Q: The target is an isochorismatase-like domain-containing protein from Lachnospiraceae, possibly just one domain of it: MKKILFLIIDMQNGFVNKYTEGLDRKILDFHDKIKDRVITAGTRYVNHEHTACYLFEGWKDCMAGSKEAEIIPTLVPIMERVFDKDKYSCWNEEMRRYIRDDNVEKVYFAGVNTGCCVLHSAFDFYDDLVDCTVIEDLCGSTSGIKEHEEGIAVLRSCITKERVVTAEEALKEINLDLWGSLPCEYNVRKQ

The starting nanobody, numbered sequentially along its chain, is: QVQLQESGGGLVQAGDSLRLSCAASGRTSNVFIMGWFRQAPGKEREFVAGILVDGSRTHYADFVKGRFTISRDNVKNTVYLQMNSLKPEDTAVYYCAAMELDSLASSGEFPQYWGQGTQVTVSS

A model of the two together, with the target as the first chain:
């Protein structure tokens, strides 16, 4: 049973712009290095006429059923499951059940936006004692690099700097954690 | 490519301490994980402890937490296992192991490099 979740936040057509283009490729490249050792899932923001974004901001992209709301097609095949939400945080009852039922012990976050959906989700997981880490160079902000960097600074301060890592650091951690969990036939010394 | 040499094993009494060393040599630039496994007579080899070679993170098997500490000398490419409060159940051959970061366990040969082993015997 896989105990590590790679959770890709809101990588949807409506969140692709000059600041986030290419992020899907970086996520795919990272996933290729870990894919047989982790569970991979996605979240999807689904807008409607009663969301805060719609009512307070007048933001009408990613409406339910729209092309903008769809997960970027290159990422669909790597996601075992996609969790819909109409809030910043994905920490709802469905996600809590999923974490519990699959015995997920560690979560790595990627996706958009660093200072919004990623930040809110990481805070909720942390506060509920789910061991989580944000992979900063697999995150981005549609508002630009400054907004991304501000989100990272807040994350480092609030969930600890050890839980905000680069993709290379995450890969090292995942490989080390897997050493103790491989089936014994993989750990048997040859000769 | 990478050679691992253990030292520090021996015969001790229950409650004693030992410190194992593992020196890495050869083409070590791609080695990112080092650690210790052990194999008791008639049992399968089991994970004991691991460390990222930059020292930033360690991982321990449940049975050794609190008694054993893994550490690294950044200069010497040497990893240590400090074993305190030893029990007869810790009697085993202890193997140093290493892995290159870009070797995913998909090959089934994980870890990639092994030392010859050093015997630890704990008498009651």
């Amino acid at each position: 049973m896989k105990k590590i979740l790679f959770l890709i936040i809101d990588m949807q057509n409506g969140f692709v712009n000059k600041y986030t283009e290419g992020l899907d490729r970086k996520i795919l490249d990272f996933h290729d290095k870990i894919k047989d050792r982790v569970i991979t899932a996605g979240t999807r923001y689904v807008n409607h006429e009663h969301t805060a974004c719609y009512l307070f901001e007048g933001w009408k992209d990613c409406m339910a059923g729209s092309k903008e709301a769809e997960i970027i097609p290159t990422l669909v095949p790597i996601m075992e499951r996609v969790f819909d939400k109409d809030k910043y945080s994905c920490w709802n009852e469905e996600m809590r059940r999923y974490i519990r039922d699959d015995n997920v012990e560690k979560v790595y976050f990627a996706g958009v936006n660093t200072g919004c959906c990623v930040l809110h989700s990481a805070f909720d997981f942390y506060d509920d004692l789910v061991d989580c880490t944000v992979i900063e160079d697999l995150c981005g902000s549609t508002s630009g690099i400054k907004e991304h960097e501000e989100g990272i600074a807040v994350l480092r301060s609030c969930i600890t700097k050890e839980r905000v890592v680069t993709a290379e650091e995450a890969l090292k951690e995942i490989n080390l954690d897997l050493w103790g969990s491989l089936p014994c036939e993989y750990n048997v010394r040859k000769q | 490519q990478v050679q691992l040499q253990e030292s520090g094993g021996g015969l001790v009494q229950a409650g004693d301490s030992l410190r194992l060393s593992c020196a890495a040599s050869g083409r070590t630039s791609n080695v990112f994980i080092m650690g210790w496994f052990r194999q008791a007579p008639g049992k399968e080899r089991e994970f004991v402890a691991g460390i990222l070679v930059d020292g930033s993170r360690t991982h321990y098997a449940d049975f050794v937490k609190g008694r054993f500490t893994i550490s690294r000398d950044n200069v010497k490419n040497t990893v240590y296992l400090q074993m305190n409060s030893l029990k007869p159940e810790d009697t085993a051959v202890y193997y140093c192991a290493a892995m290159e970061l870009d070797s995913l366990a998909s090959s089934g040969e994980f870890p990639q490099y092994w030392g010859q082993g050093t015997q630890v015997t704990v008498s009651s």

How does it sit?

A: It covers the target's C-terminal helix and tail. Binder I33, F37, F47, A97, F110 and P111 surround target W179, while binder L52, R57 and H59 in CDR2 lie against target L176. All structures and binding outcomes here are computed, and none is measured.

Q: What about L to I at position 101 with F to W at 110, both in CDR3?

A: L101 rests on target E168 and K172, and F110 on W179 and L182. The pair is predicted to be neutral, so the starting design remains the parent. The pose shifts, I101 keeps only E168, and W110 moves to target Y186 and R189, apparently trading one patch for another.

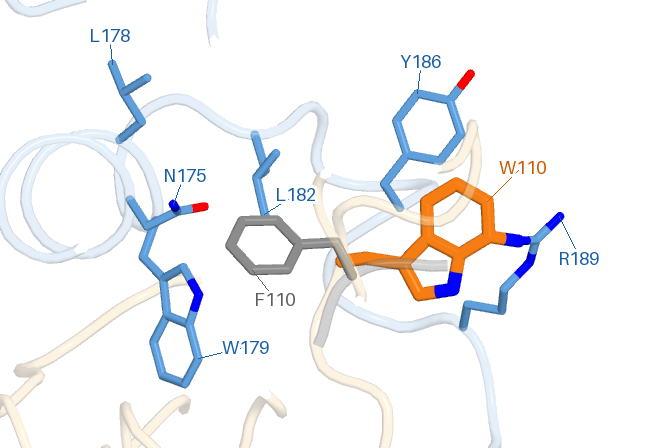
F110W near target W179, L182, Y186 and R189, with the old side chain gray, the new one orange and target residues blue. Throughout, dashed lines are the polar contacts of just the one model drawn; only those that persist from model to model count as bonds in the text.

Q: And I to F at 33 in CDR1, with M to L at 99 in CDR3?

A: I33 contacts target N175, L176 and W179, and M99 touches N175. This candidate is expected to be a far weaker binder. It has no reliable pose; a ring at 33 may crowd the helix, though L99 could also be responsible.

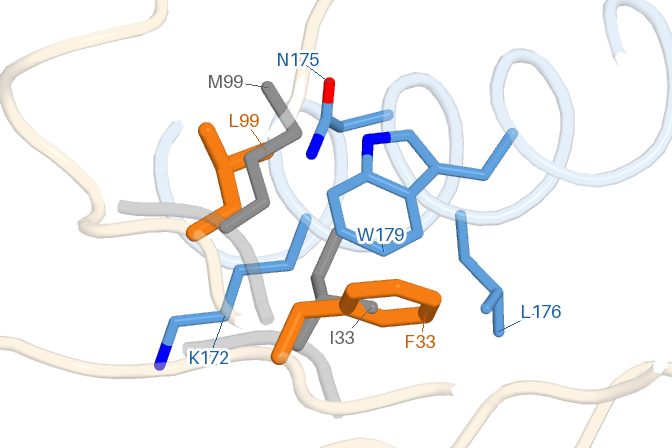
I33F and M99L beside target N175, L176 and W179.

Q: How about F to Y at 32 and T to S at 58?

A: F32 in CDR1 leans on target K172, and T58 in CDR2 grazes L176. Affinity is expected to stay about the same. In a shifted pose, Y32 keeps K172 and hydrogen-bonds to target N175, while S58 stays marginal. The bond may only repay the cost of taking those groups out of water.

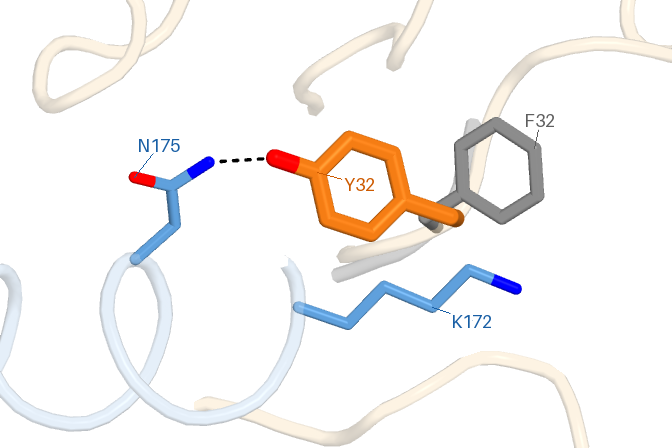
F32Y with target K172 and N175.

Q: F to L at 32, with A to V at 105?

A: Besides F32's contact with target K172, this involves A105 in CDR3, whose backbone hydrogen-bonds to target R37. The pair is predicted to be deleterious. No dependable pose emerges, so losing the ring and straining the loop with a branched residue are both possible causes.

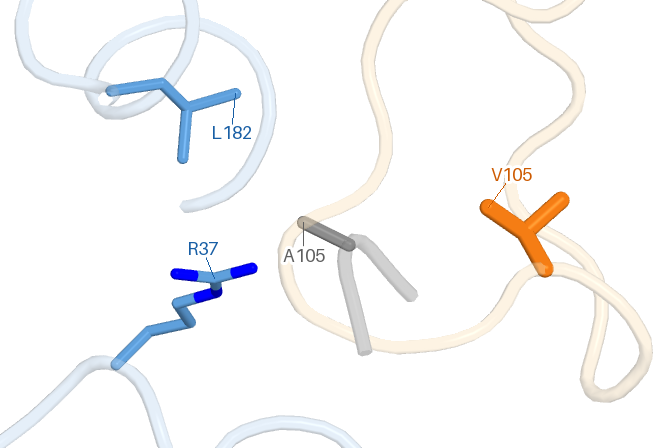
A105V laid onto the parent's pose, near target R37 and L182.

Q: What of R to K at 57 and F to Y at 110?

A: R57 touches target L176 and forms salt bridges with E173 and D177, but lies near the positive K106. F110 covers target W179 and L182. The predicted effect is neutral. The pose shifts, K57 touches only E173, and Y110 has no steady partner, suggesting the old contacts are dispensable.

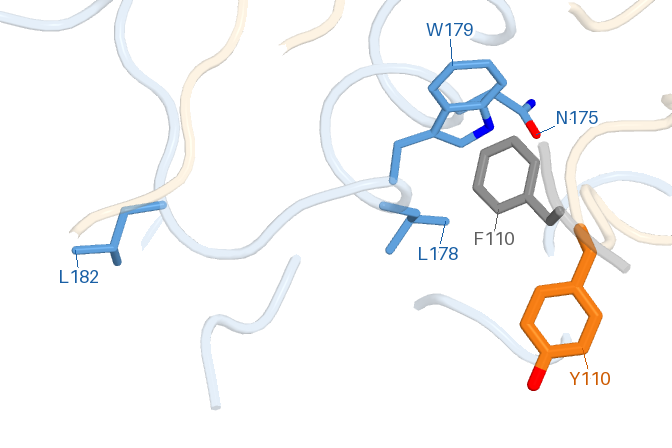
F110Y near target W179 and L182.

Q: And R to Y at 57, with F to V at 110?

A: The same salt bridges and ring contacts are at stake. This is expected to enhance affinity, and the candidate becomes the parent. In a shifted pose, Y57 hydrogen-bonds to target K106 and D177 and lies against E173, L176 and D177. V110 only brushes target L182 and Y186, and binder F47 gains L176. Uncharged tyrosine plausibly suits this patch of mixed charges, although valine's share cannot be separated.

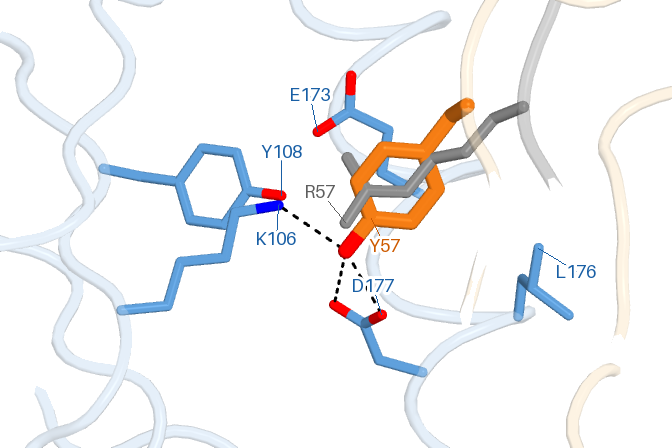
R57Y among target K106, E173, L176 and D177.

Q: I to L at 51 and G to P at 108?

A: I51 in CDR2 skims target L176, and G108 in CDR3 skims N175. These substitutions are predicted to be neutral. L51 stays marginal, P108 has no lasting contact, and binder W114 picks up target V188. There is probably little to lose at these peripheral sites.

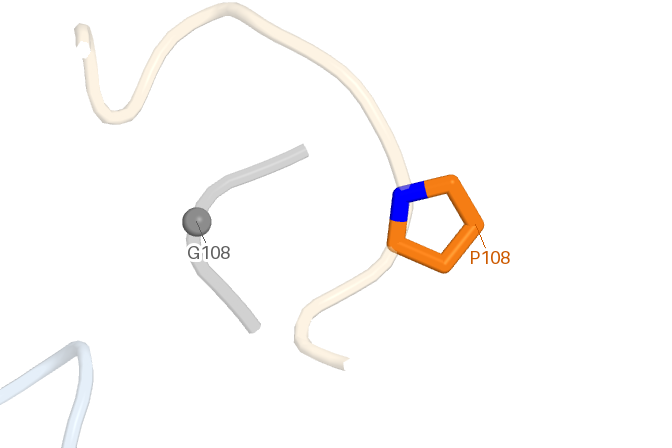
G108P, with the parent laid onto the new pose and no target residue close enough to draw.

Q: How does G to K at 50 fare with I to A at 51?

A: Both old residues lightly touch target L176. A large drop in affinity is expected, with no trustworthy pose. Lysine may not fit where glycine sits, and alanine may weaken the nanobody's own core.

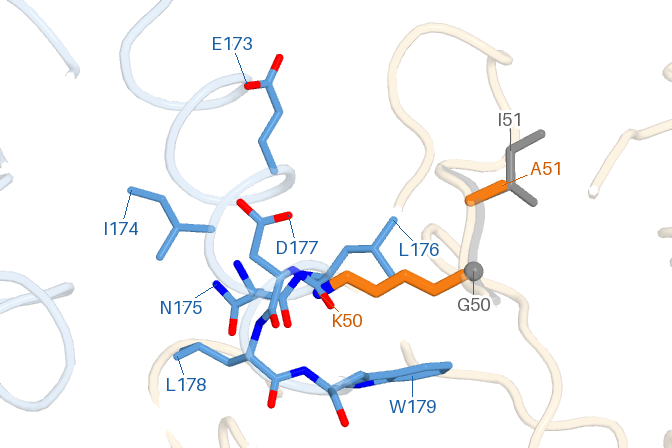
G50K and I51A laid onto the parent's pose, by target L176, D177 and W179.

Q: What about I to A at 33, D to S at 54, G to S at 55 and L to I at 101?

A: I33 contacts target N175, L176 and W179, and L101 contacts K172; D54 and G55 in CDR2 have no steady partners. The set is predicted to be beneficial and is carried forward. The pose shifts, and both serines hydrogen-bond to target E169. A33 keeps only W179, I101 keeps K172, and binder F47 and A97 lose L176 and W179, respectively. Removing a negative charge near a glutamate may help, but no substitution is isolated.

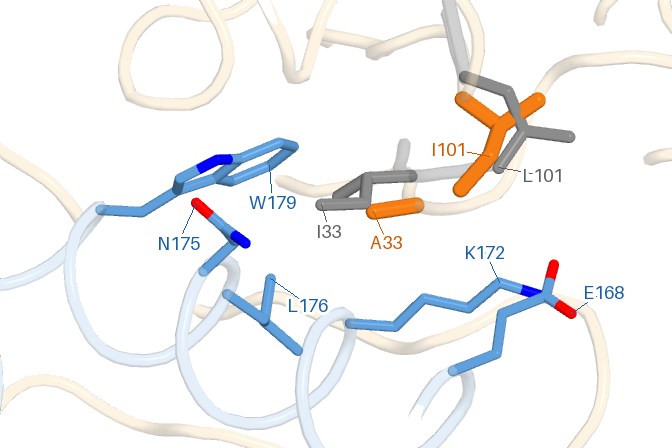
I33A and L101I near target K172, N175, L176 and W179.

Q: L to K at 52, L to I at 104, E to W at 109 and V to Y at 110?

A: L52 lies on target K172, E173 and L176. In CDR3, L104 touches target L171 and N175, E109 meets L178 and forms a salt bridge with R37, and V110 grazes the tail. The combination is predicted to be strongly deleterious and lacks a reliable pose. Burying lysine or losing the salt bridge could explain it.

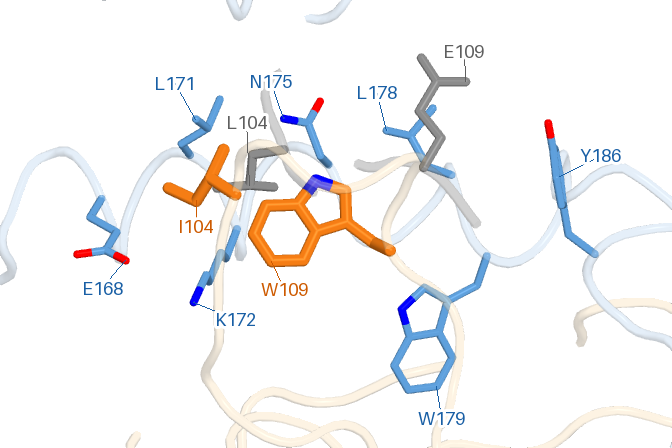
E109W and L104I near target L171, N175 and L178.

Q: And M to I at 99 with L to N at 104?

A: M99 now rests on target W179, and L104 on L171 and N175. This is expected to be a weaker binder. Neither replacement holds a steady contact, presumably because isoleucine lacks methionine's reach and asparagine lacks leucine's nonpolar surface.

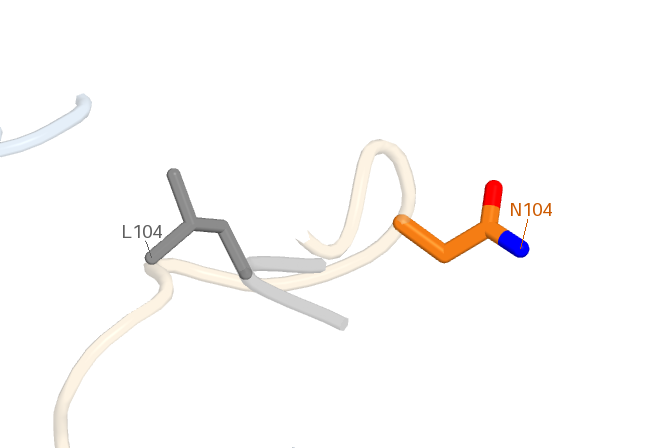
L104N, with the parent laid onto the new pose and no target residue within drawing range.

Q: F to L at 32, G to A at 35, L to I at 52 and L to P at 104?

A: F32 touches target K172 and N175, G35 in CDR1 grazes W179, L52 spans K172, E173 and L176, and L104 meets L171 and N175. Together these substitutions are expected to reduce affinity sharply. A35 gains packing against W179 and I52 keeps its partners, but L32 loses N175, P104 disengages and binder I101 leaves K172. The hold on the helix probably loosens.

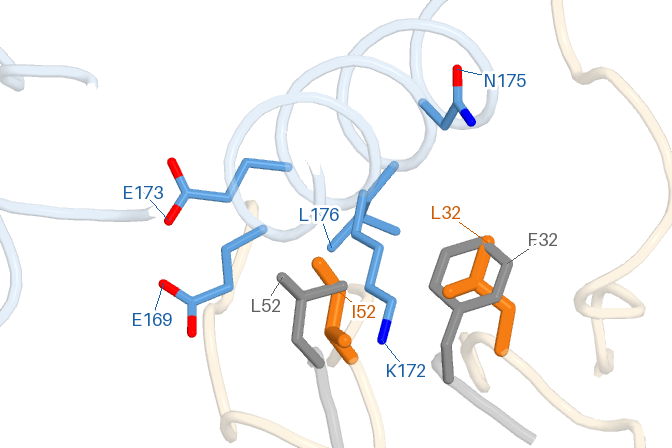
L52I and F32L along target K172, E173, N175 and L176.

Q: I to Y at 51, L to F at 104, G to F at 108 and Y to R at 113?

A: L104 sits on target L171 and N175, while I51, G108 and Y113 only skim target L176, N175 and Q191, respectively. A much weaker binder is expected. F104 retains only L171, Y51 stays marginal, F108 brushes target R37, R113 has no steady partner, and binder I101 loses K172. These modest changes do not fully explain the drop.

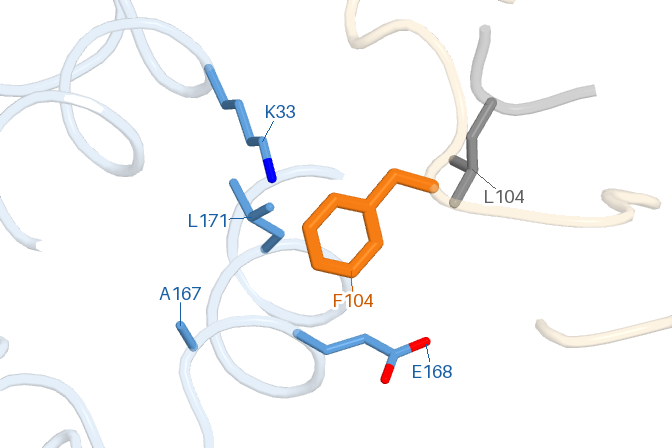
L104F near target E168 and L171, with the parent laid onto the new pose.

Q: What about S to I at 55 and Y to R at 57?

A: S55 hydrogen-bonds to target E169; Y57 bonds to D177 and contacts E173 and L176. The pair is predicted to be highly deleterious, with no dependable pose. Isoleucine cannot replace serine's hydroxyl, and arginine may bring back repulsion with target K106.

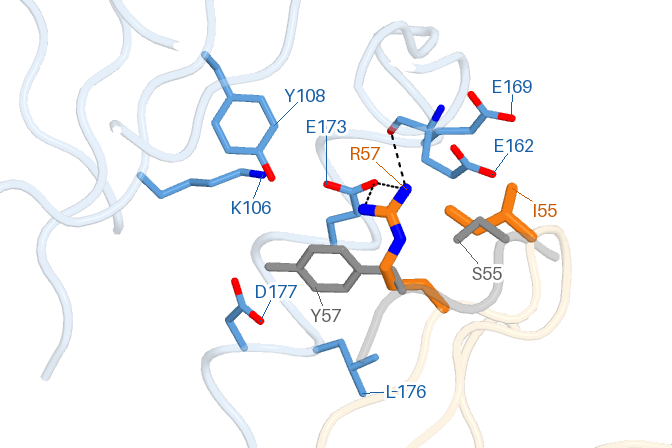
Y57R and S55I near target K106, E169, E173 and D177.

Q: And S to T at 107 with P to T at 111?

A: In CDR3, S107 has no steady contact and P111 rests on target W179. This is expected to enhance affinity greatly, and the candidate becomes the parent. T107 only grazes target D32 and K33, but T111 hydrogen-bonds to N187 and lies against R189. As the pose shifts, binder F37 and R45 reach target C184 and binder L4's backbone bonds to Q191, while A33 leaves W179 and the serines release E169. Replacing proline frees a backbone NH and adds a hydroxyl, which may help CDR3 pair with the tail, though T107 could contribute.

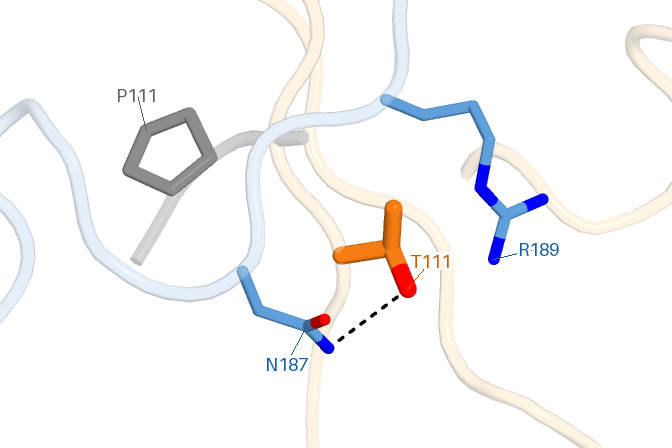
P111T with target N187 and R189, the parent laid onto the new pose.

Q: Which design is best overall?

A: That candidate, with a confidently modelled interface and far stronger predicted binding than the start. It carries I33A, D54S, G55S, R57Y, L101I, S107T, F110V and P111T: QVQLQESGGGLVQAGDSLRLSCAASGRTSNVFAMGWFRQAPGKEREFVAGILVSSSYTHYADFVKGRFTISRDNVKNTVYLQMNSLKPEDTAVYYCAAMEIDSLASTGEVTQYWGQGTQVTVSS

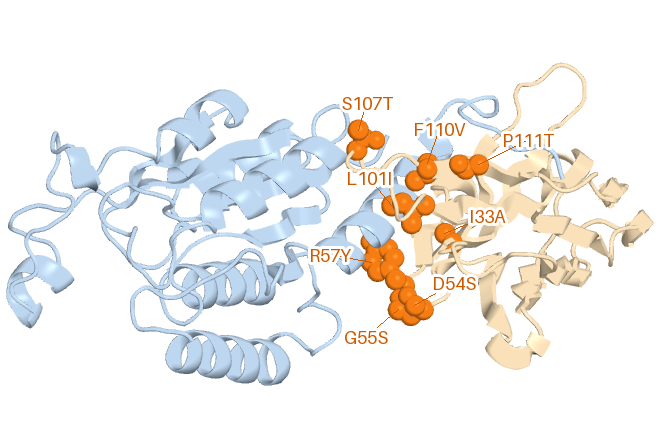
The final complex, with the target pale blue, the binder pale orange and side chains that differ from the start as orange spheres.

Q: What does this target want from a binder?

A: The predictions favor nonpolar cover for the helix and hydrogen bonds along the tail. Binder F37, F47, A97 and M99 enclose target W179, while L52 and an aromatic residue at 32 lie along the helix. Tyrosine at 57 suits target K106 and D177, with binder H59 also bonding to D177. Binder residues 109 to 114 follow the tail, using the polar side chains of E109, T111 and Q112 and backbone bonds to target N187, R189 and Q191.

The predictions disfavor candidates with bulk at 33, lysine at 50 or 52, or a replacement for L104, though each of those substitutions comes with others and none can be blamed alone.